User: The target is Small ubiquitin-related modifier 1-like from Rhodamnia argentea: MPASTDDGAGKISIRVRGQDDRVLFFKINPRVRLSKMFNIFCERRQLDVHTVQFLYEGNRITGRYTPYGLGMEDGAEICAFVHQSGGGRQQQDCRIPC

The starting nanobody is: QVQLVETGGGLVQPGGSLKLSCAASGSLSIFRRIGWYRQAPGKQRELVATMYDNGILLSEDSVKGRFTISRDNAKNTVYLQMNSLKPEDTAVYYCNAVLKSDLGPQYWGQGTQVTVSS

Backbone model:
Amino acid sequence: MPASTDDGAGKISIRVRGQDDRVLFFKINPRVRLSKMFNIFCERRQLDVHTVQFLYEGNRITGRYTPYGLGMEDGAEICAFVHQSGGGRQQQDCRIPC
Amino acid sequence: QVQLVETGGGLVQPGGSLKLSCAASGSLSIFRRIGWYRQAPGKQRELVATMYDNGILLSEDSVKGRFTISRDNAKNTVYLQMNSLKPEDTAVYYCNAVLKSDLGPQYWGQGTQVTVSS
């Protein structure tokens, strides 16, 4: 009987970069919503997902979008920032490299 | 209790390949995630690659493109295929799994040594 394997075929690689410049790579189905990936990132970084903003190509995105719907290709990068409520300087610094 | 047993470690030359195996004592379907960590001498244990029950694969930047995580459900085994090995990959490699339950108990294997040296 042939062995069942899951090596990520049909998935794309997305890197998520935190404010500390550390990166996690995810391989995900590009047609599923990003919410589970964001939850995993926050869990592993000990962040509250509700306090984190995710940016793609300079635009704020939410977990309701899919990589396919956003036009992401293999190797896409998402930046994650903790936004402080009422903090003006960090909001003015939302011009991030992603 | 869940037991995880790693095999496949050894000494290999730079540029070489190894395939690690993590045999679980029961079905892989009980895990929220199962994967590989490593610890080099004098360093903290770090993520290598892990797979989640929703199909998401997660890996560390330093091994992307060189290491592939896979599984064989019939054998209750998870694999780490390591290609293009570098001396920096020298470490003890540990299998790690977390159960799906709300408590999420975590299990570790005893580790297998990988040494990349000419």

Where does it sit?

Reply: With each chain numbered sequentially, not by an antibody scheme, CDR2 runs along a target strand. Binder Leu57 and Ser59 form backbone hydrogen bonds with target Lys27 and Phe25. Binder Tyr52, Ile56 and Leu58 cover a patch around target Phe26 and Ile40, between that strand and a helix. All structures and binding changes here are computed, not measured.

User: What do the binder substitutions Arg32Gln, Met51Lys and Ile56Leu do?

Reply: Predicted affinity decreases sharply. CDR1's Arg32 loses the charge that pairs with target Glu43, Met51 only grazes target Asp6, and leucine reshapes a side chain nestled against target Phe26, Ile28 and Met37. The variant has no reliable pose, so its new contacts are unknown.

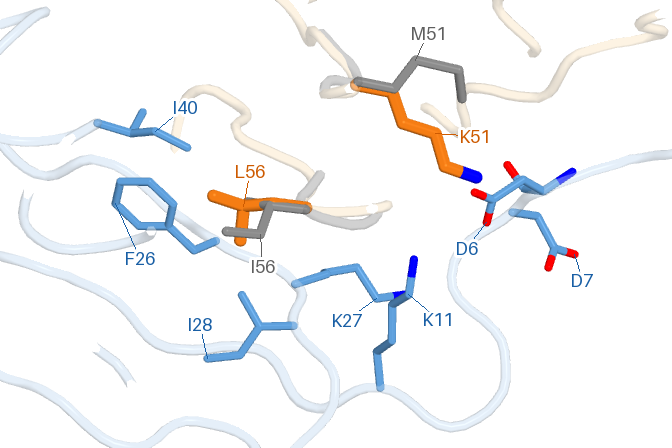
Ile56Leu and Met51Lys overlaid on the earlier pose, with old side chains gray, new ones orange and target residues, including Asp6 and Phe26, blue. In every panel, a dashed line is a polar contact in that particular model; the discussion ignores those that don't recur across predictions.

User: And Arg33Lys with Tyr52Arg?

Reply: This is a far poorer predicted binder, with no dependable placement. Position 33 stays positive, originally near target Arg44, while another cation replaces the ring on target Ile40. Repulsion and lost packing may both contribute.

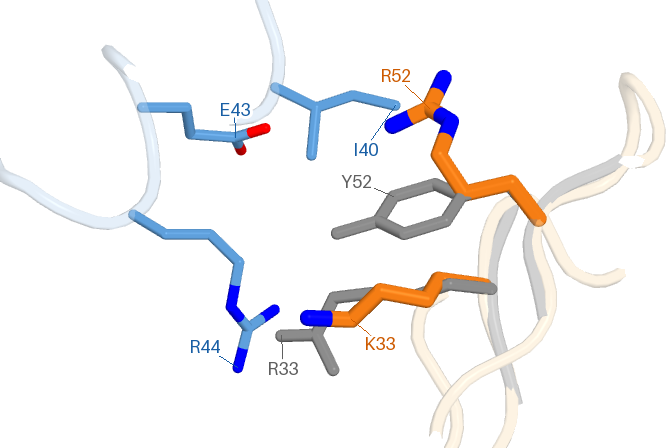
Tyr52Arg and Arg33Lys overlaid near target Ile40 and Arg44.

User: What about Arg32Lys, Ile56Ser and Leu57Ser?

Reply: They are expected to reduce affinity greatly. The pose is uncertain, but small, polar serines probably cannot replace Ile56 against target Phe26 or Leu57 along target Lys27.

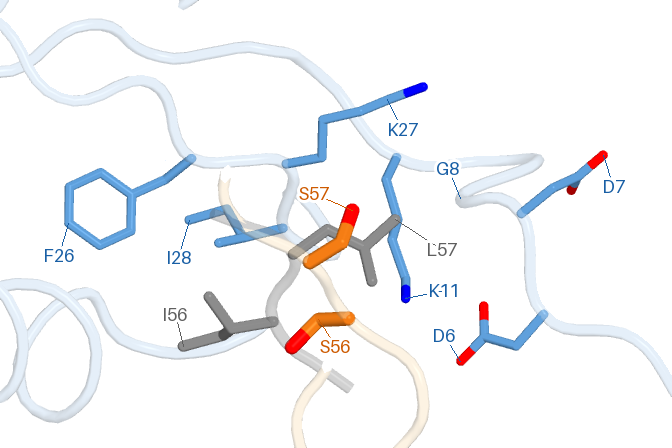
Ile56Ser and Leu57Ser overlaid near target Phe26 and Lys27.

User: Arg33Trp, Leu58Ser and Ser59Val?

Reply: The set is predicted to be very harmful, leaving no clear pose. Tryptophan removes a like charge near target Arg44, but serine at 58 likely gives up the packing on target Leu24 and Phe26.

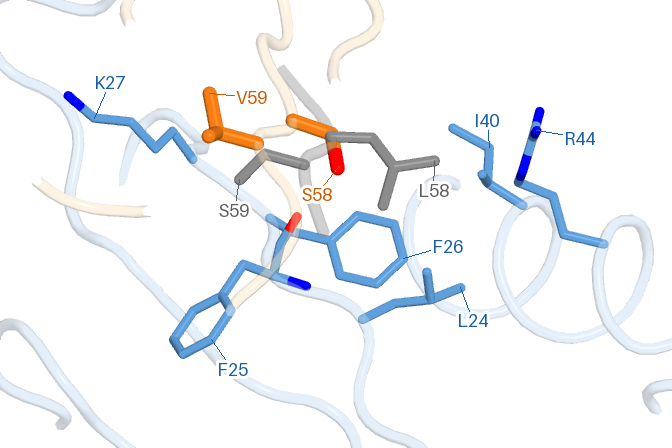
Leu58Ser and Ser59Val overlaid near target Leu24, Phe25 and Phe26.

User: How do Tyr52Asn and Gly55Asp fare?

Reply: Predicted affinity decreases steeply, and the placement is unresolved. The ring on target Ile40 is gone. Gly55's backbone hydrogen-bonds to target Lys11, and adding a side chain might distort that stretch.

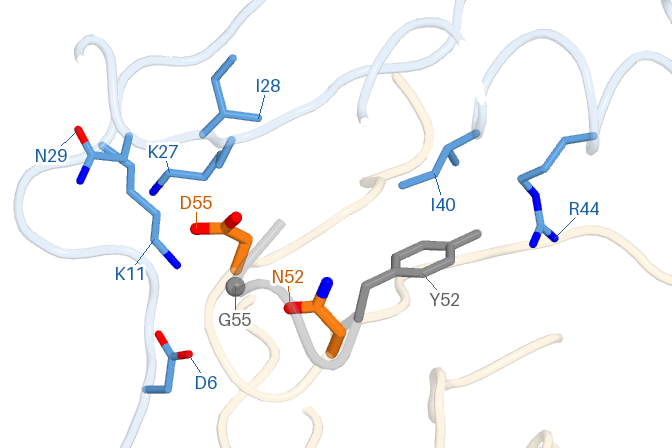
Tyr52Asn and Gly55Asp overlaid near target Lys11 and Ile40.

User: What of Tyr52Arg with Leu58Arg?

Reply: It makes a much poorer predicted binder. No trustworthy pose emerges, but two cations plausibly suit neither the target's nonpolar Leu24, Phe26 and Ile40 nor its positive Arg44, all touched by the original residues.

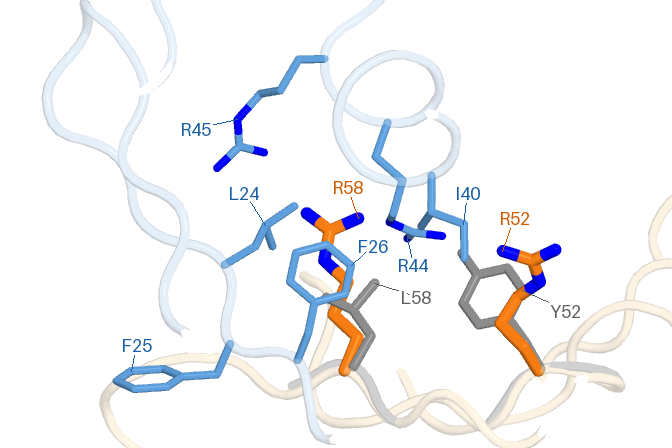
Leu58Arg and Tyr52Arg overlaid near target Phe26, Ile40 and Arg44.

User: And Tyr52Met with Ile56Val?

Reply: These are expected to reduce affinity severely. Both new residues are hydrophobic, yet the nanobody cannot be placed reliably. Both old ones touch target Ile40, so size and shape may matter there too.

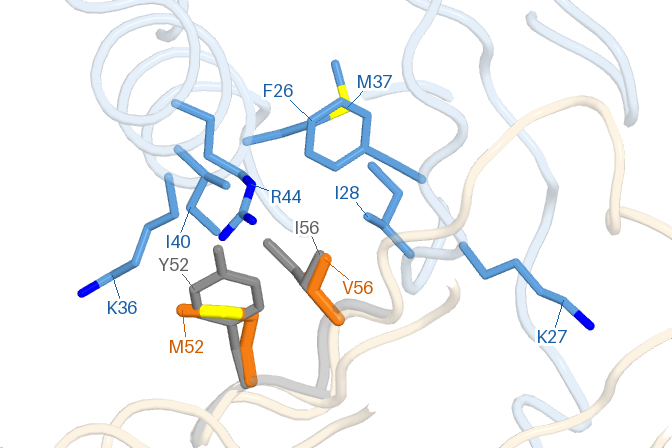
Ile56Val and Tyr52Met overlaid near target Phe26 and Ile40.

User: Tyr52Lys, Asn54Tyr and Leu58Pro?

Reply: Predicted affinity decreases greatly, with no settled pose. Asn54 only brushes target Lys36 and Ile40, but the other substitutions replace packing residues. Proline also lacks a backbone NH and may disrupt the paired strand.

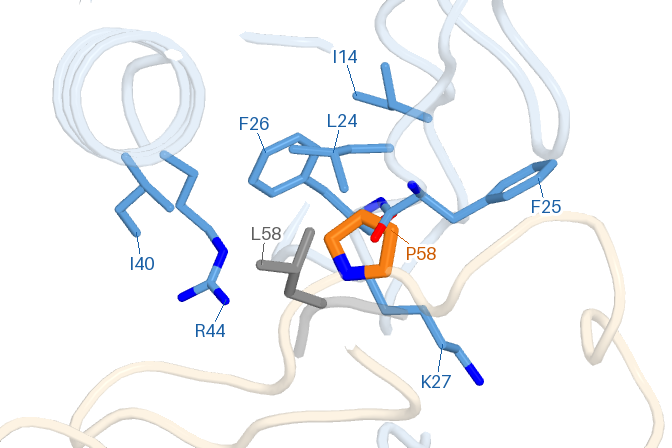
Leu58Pro overlaid near target Leu24 and Phe26.

User: What happens with Arg33Pro, Ile56Pro and Ser59Asn?

Reply: They are predicted to be highly harmful, so the starting design remains the baseline. The new contacts are uncertain, though proline at 56 could both bend CDR2 and sacrifice packing on target Phe26 and Ile28.

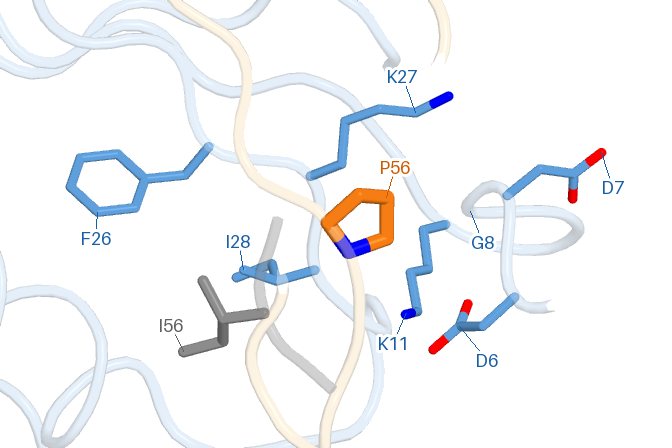
Ile56Pro overlaid near target Phe26 and Ile28.

User: How about Asn54Trp with Leu103Pro?

Reply: Predicted affinity increases greatly, and this variant becomes the baseline. Trp54 rests on target Lys36 and Ile40, which asparagine hardly reaches, perhaps because its broad ring covers their nonpolar carbons. Position 103, in CDR3, makes no lasting contact before or after, though neither substitution is tested alone.

Elsewhere, binder Asp61 gains packing on target Arg22 and hydrogen bonds to target Val23's backbone. Binder Arg33 no longer sits near the like-charged target Arg44. The binder also loses Tyr37's hydrogen bond to that arginine and Arg32's salt bridge to target Glu43, so both appear dispensable.

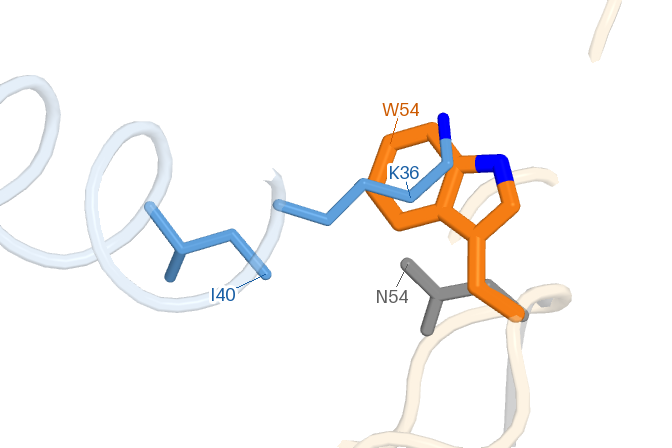
Asn54Trp beside target Lys36 and Ile40.

User: On that baseline, what do Tyr52Phe, Leu58Pro and Ser59Asp do?

Reply: They give a far poorer predicted binder that lacks a dependable pose. Phenylalanine keeps a ring for target Ile40, but proline may disturb both position 58's packing on target Leu24 and Phe26 and the neighboring backbone bond to target Phe25.

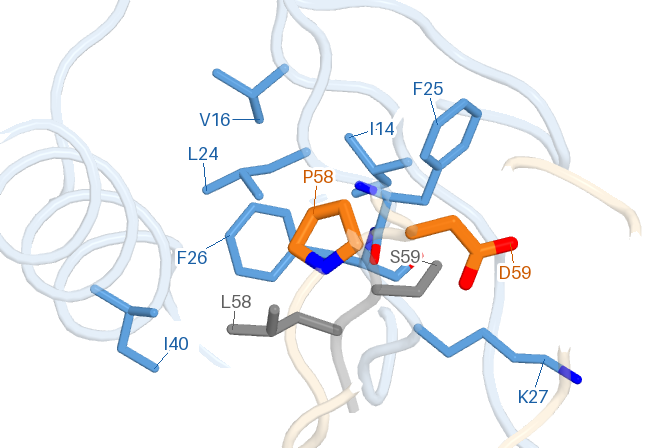
Leu58Pro and Ser59Asp overlaid near target Leu24, Phe25 and Phe26.

User: And Trp54Gln, Leu57Asp and Leu58Ile?

Reply: Together they are expected to enhance affinity, and all three join Pro103 in the new baseline. Gln54 still lies against target Lys36 but lets go of Ile40. Asp57 keeps the backbone bond to target Lys27 and trades packing on that lysine for a salt bridge with target Lys11. Ile58 retains target Leu24 and Phe26 while adding Ile40 and Arg44, and binder Arg71 gains a salt bridge to target Asp6.

Complementary charge and isoleucine's preference for strands could both help, but their shares cannot be separated.

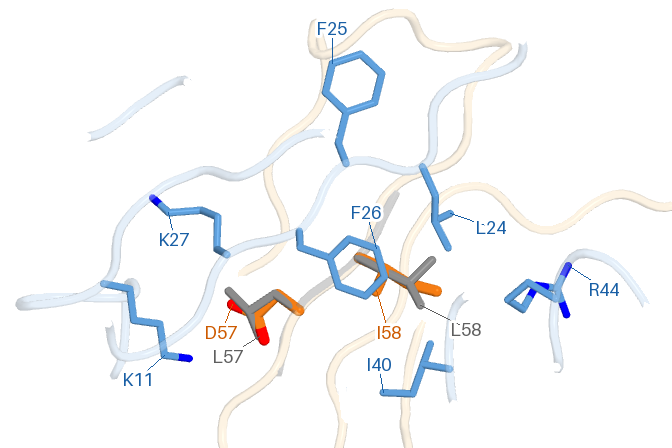
Leu58Ile and Leu57Asp beside target Lys11, Phe26 and Ile40.

User: What about Ile56Glu with Ile58Pro?

Reply: Predicted affinity decreases sharply, and the pose is undetermined. Both isoleucines touch target Phe26 and Ile40, a greasy surface that probably suits neither a carboxylate nor a kinked strand.

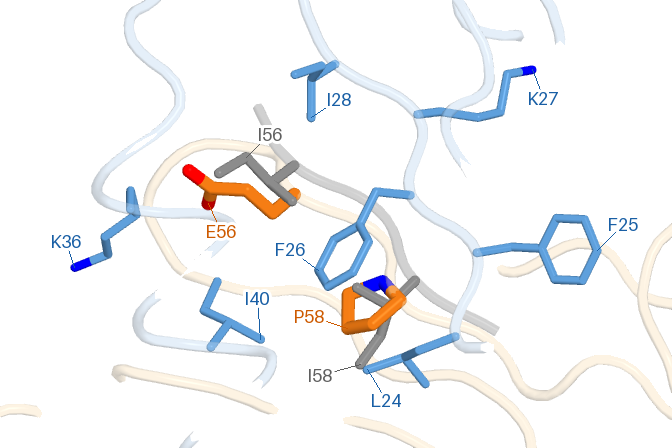
Ile56Glu and Ile58Pro overlaid near target Phe26 and Ile40.

User: Asp57Ile and Pro105Val?

Reply: The pair is predicted to be very harmful, with no credible placement. Isoleucine cannot form the salt bridge to target Lys11. Earlier baselines manage with leucine there, however, and CDR3's Pro105 has no stable target contact, so the contacts do not fully explain the drop.

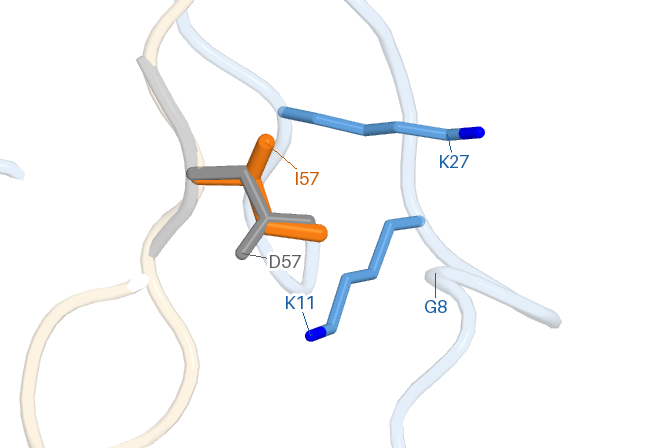
Asp57Ile overlaid near target Lys11 and Lys27.

User: How do Tyr52His, Ile56Pro and Pro105Arg fare?

Reply: They are expected to reduce affinity greatly. The new arrangement is unclear, but a more polar ring and a proline may weaken the packing that Tyr52 and Ile56 provide around target Ile40.

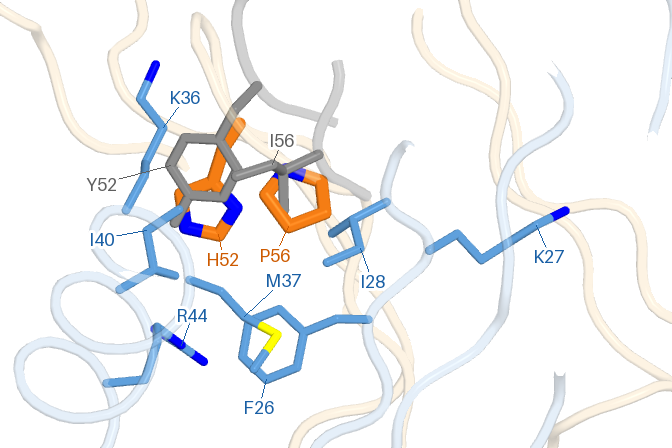
Ile56Pro and Tyr52His overlaid near target Phe26 and Ile40.

User: And Ile56Trp, Asp57Glu and Ser59Leu?

Reply: This variant is a much poorer predicted binder, without a reliable pose. Tryptophan may crowd target Ile28 and Ile40, while the longer glutamate may meet target Lys11 less well. Ser59 bonds to target Phe25 through its backbone, leaving leucine's effect unclear.

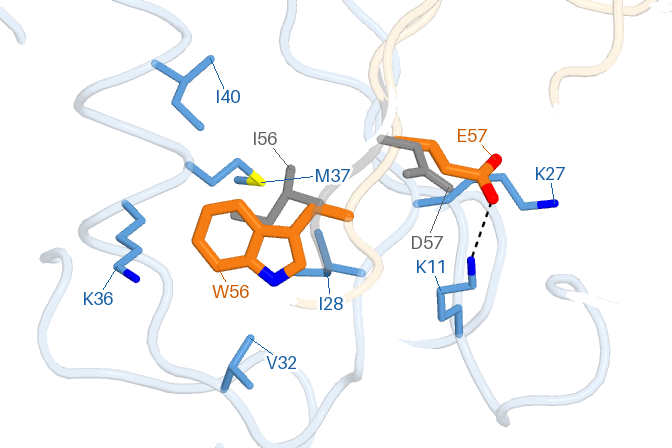
Ile56Trp and Asp57Glu overlaid near target Lys11, Ile28 and Ile40.

User: Which design is best overall?

Reply: The one carrying Asn54Gln, Leu57Asp, Leu58Ile and Leu103Pro, a far better predicted binder than the start, with a confidently modelled interface: QVQLVETGGGLVQPGGSLKLSCAASGSLSIFRRIGWYRQAPGKQRELVATMYDQGIDISEDSVKGRFTISRDNAKNTVYLQMNSLKPEDTAVYYCNAVLKSDPGPQYWGQGTQVTVSS

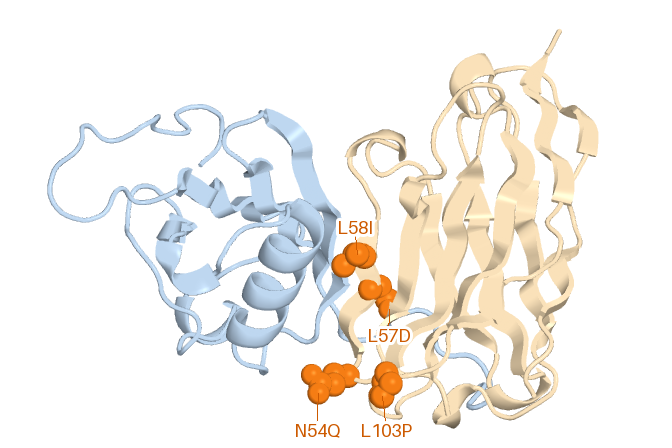
The final complex, with the target pale blue, the binder pale orange and side chains that differ from the start as orange spheres.

User: What does this target want from a binder?

Reply: The predictions favor a CDR2 that pairs with the target's strand, with backbone bonds from binder positions 57 and 59 to target Lys27 and Phe25, extended by framework Asp61 to target Val23. They favor isoleucines at binder 56 and 58 over target Phe26 and Ile40, flanked by Tyr52 and a side chain at 54 long enough to reach target Lys36.

Around this core, the best model pairs opposite charges: binder Asp57 with target Lys11, binder Glu60 with target Arg44 and Arg45, and binder Arg71 with target Asp6.

The predictions argue against proline, serine or charged residues at binder 56 and 58. Every variant replacing Tyr52 or Ile56 also fares much worse, even with similar side chains. Because all substitutions come in combinations, these preferences remain inferences for any single position.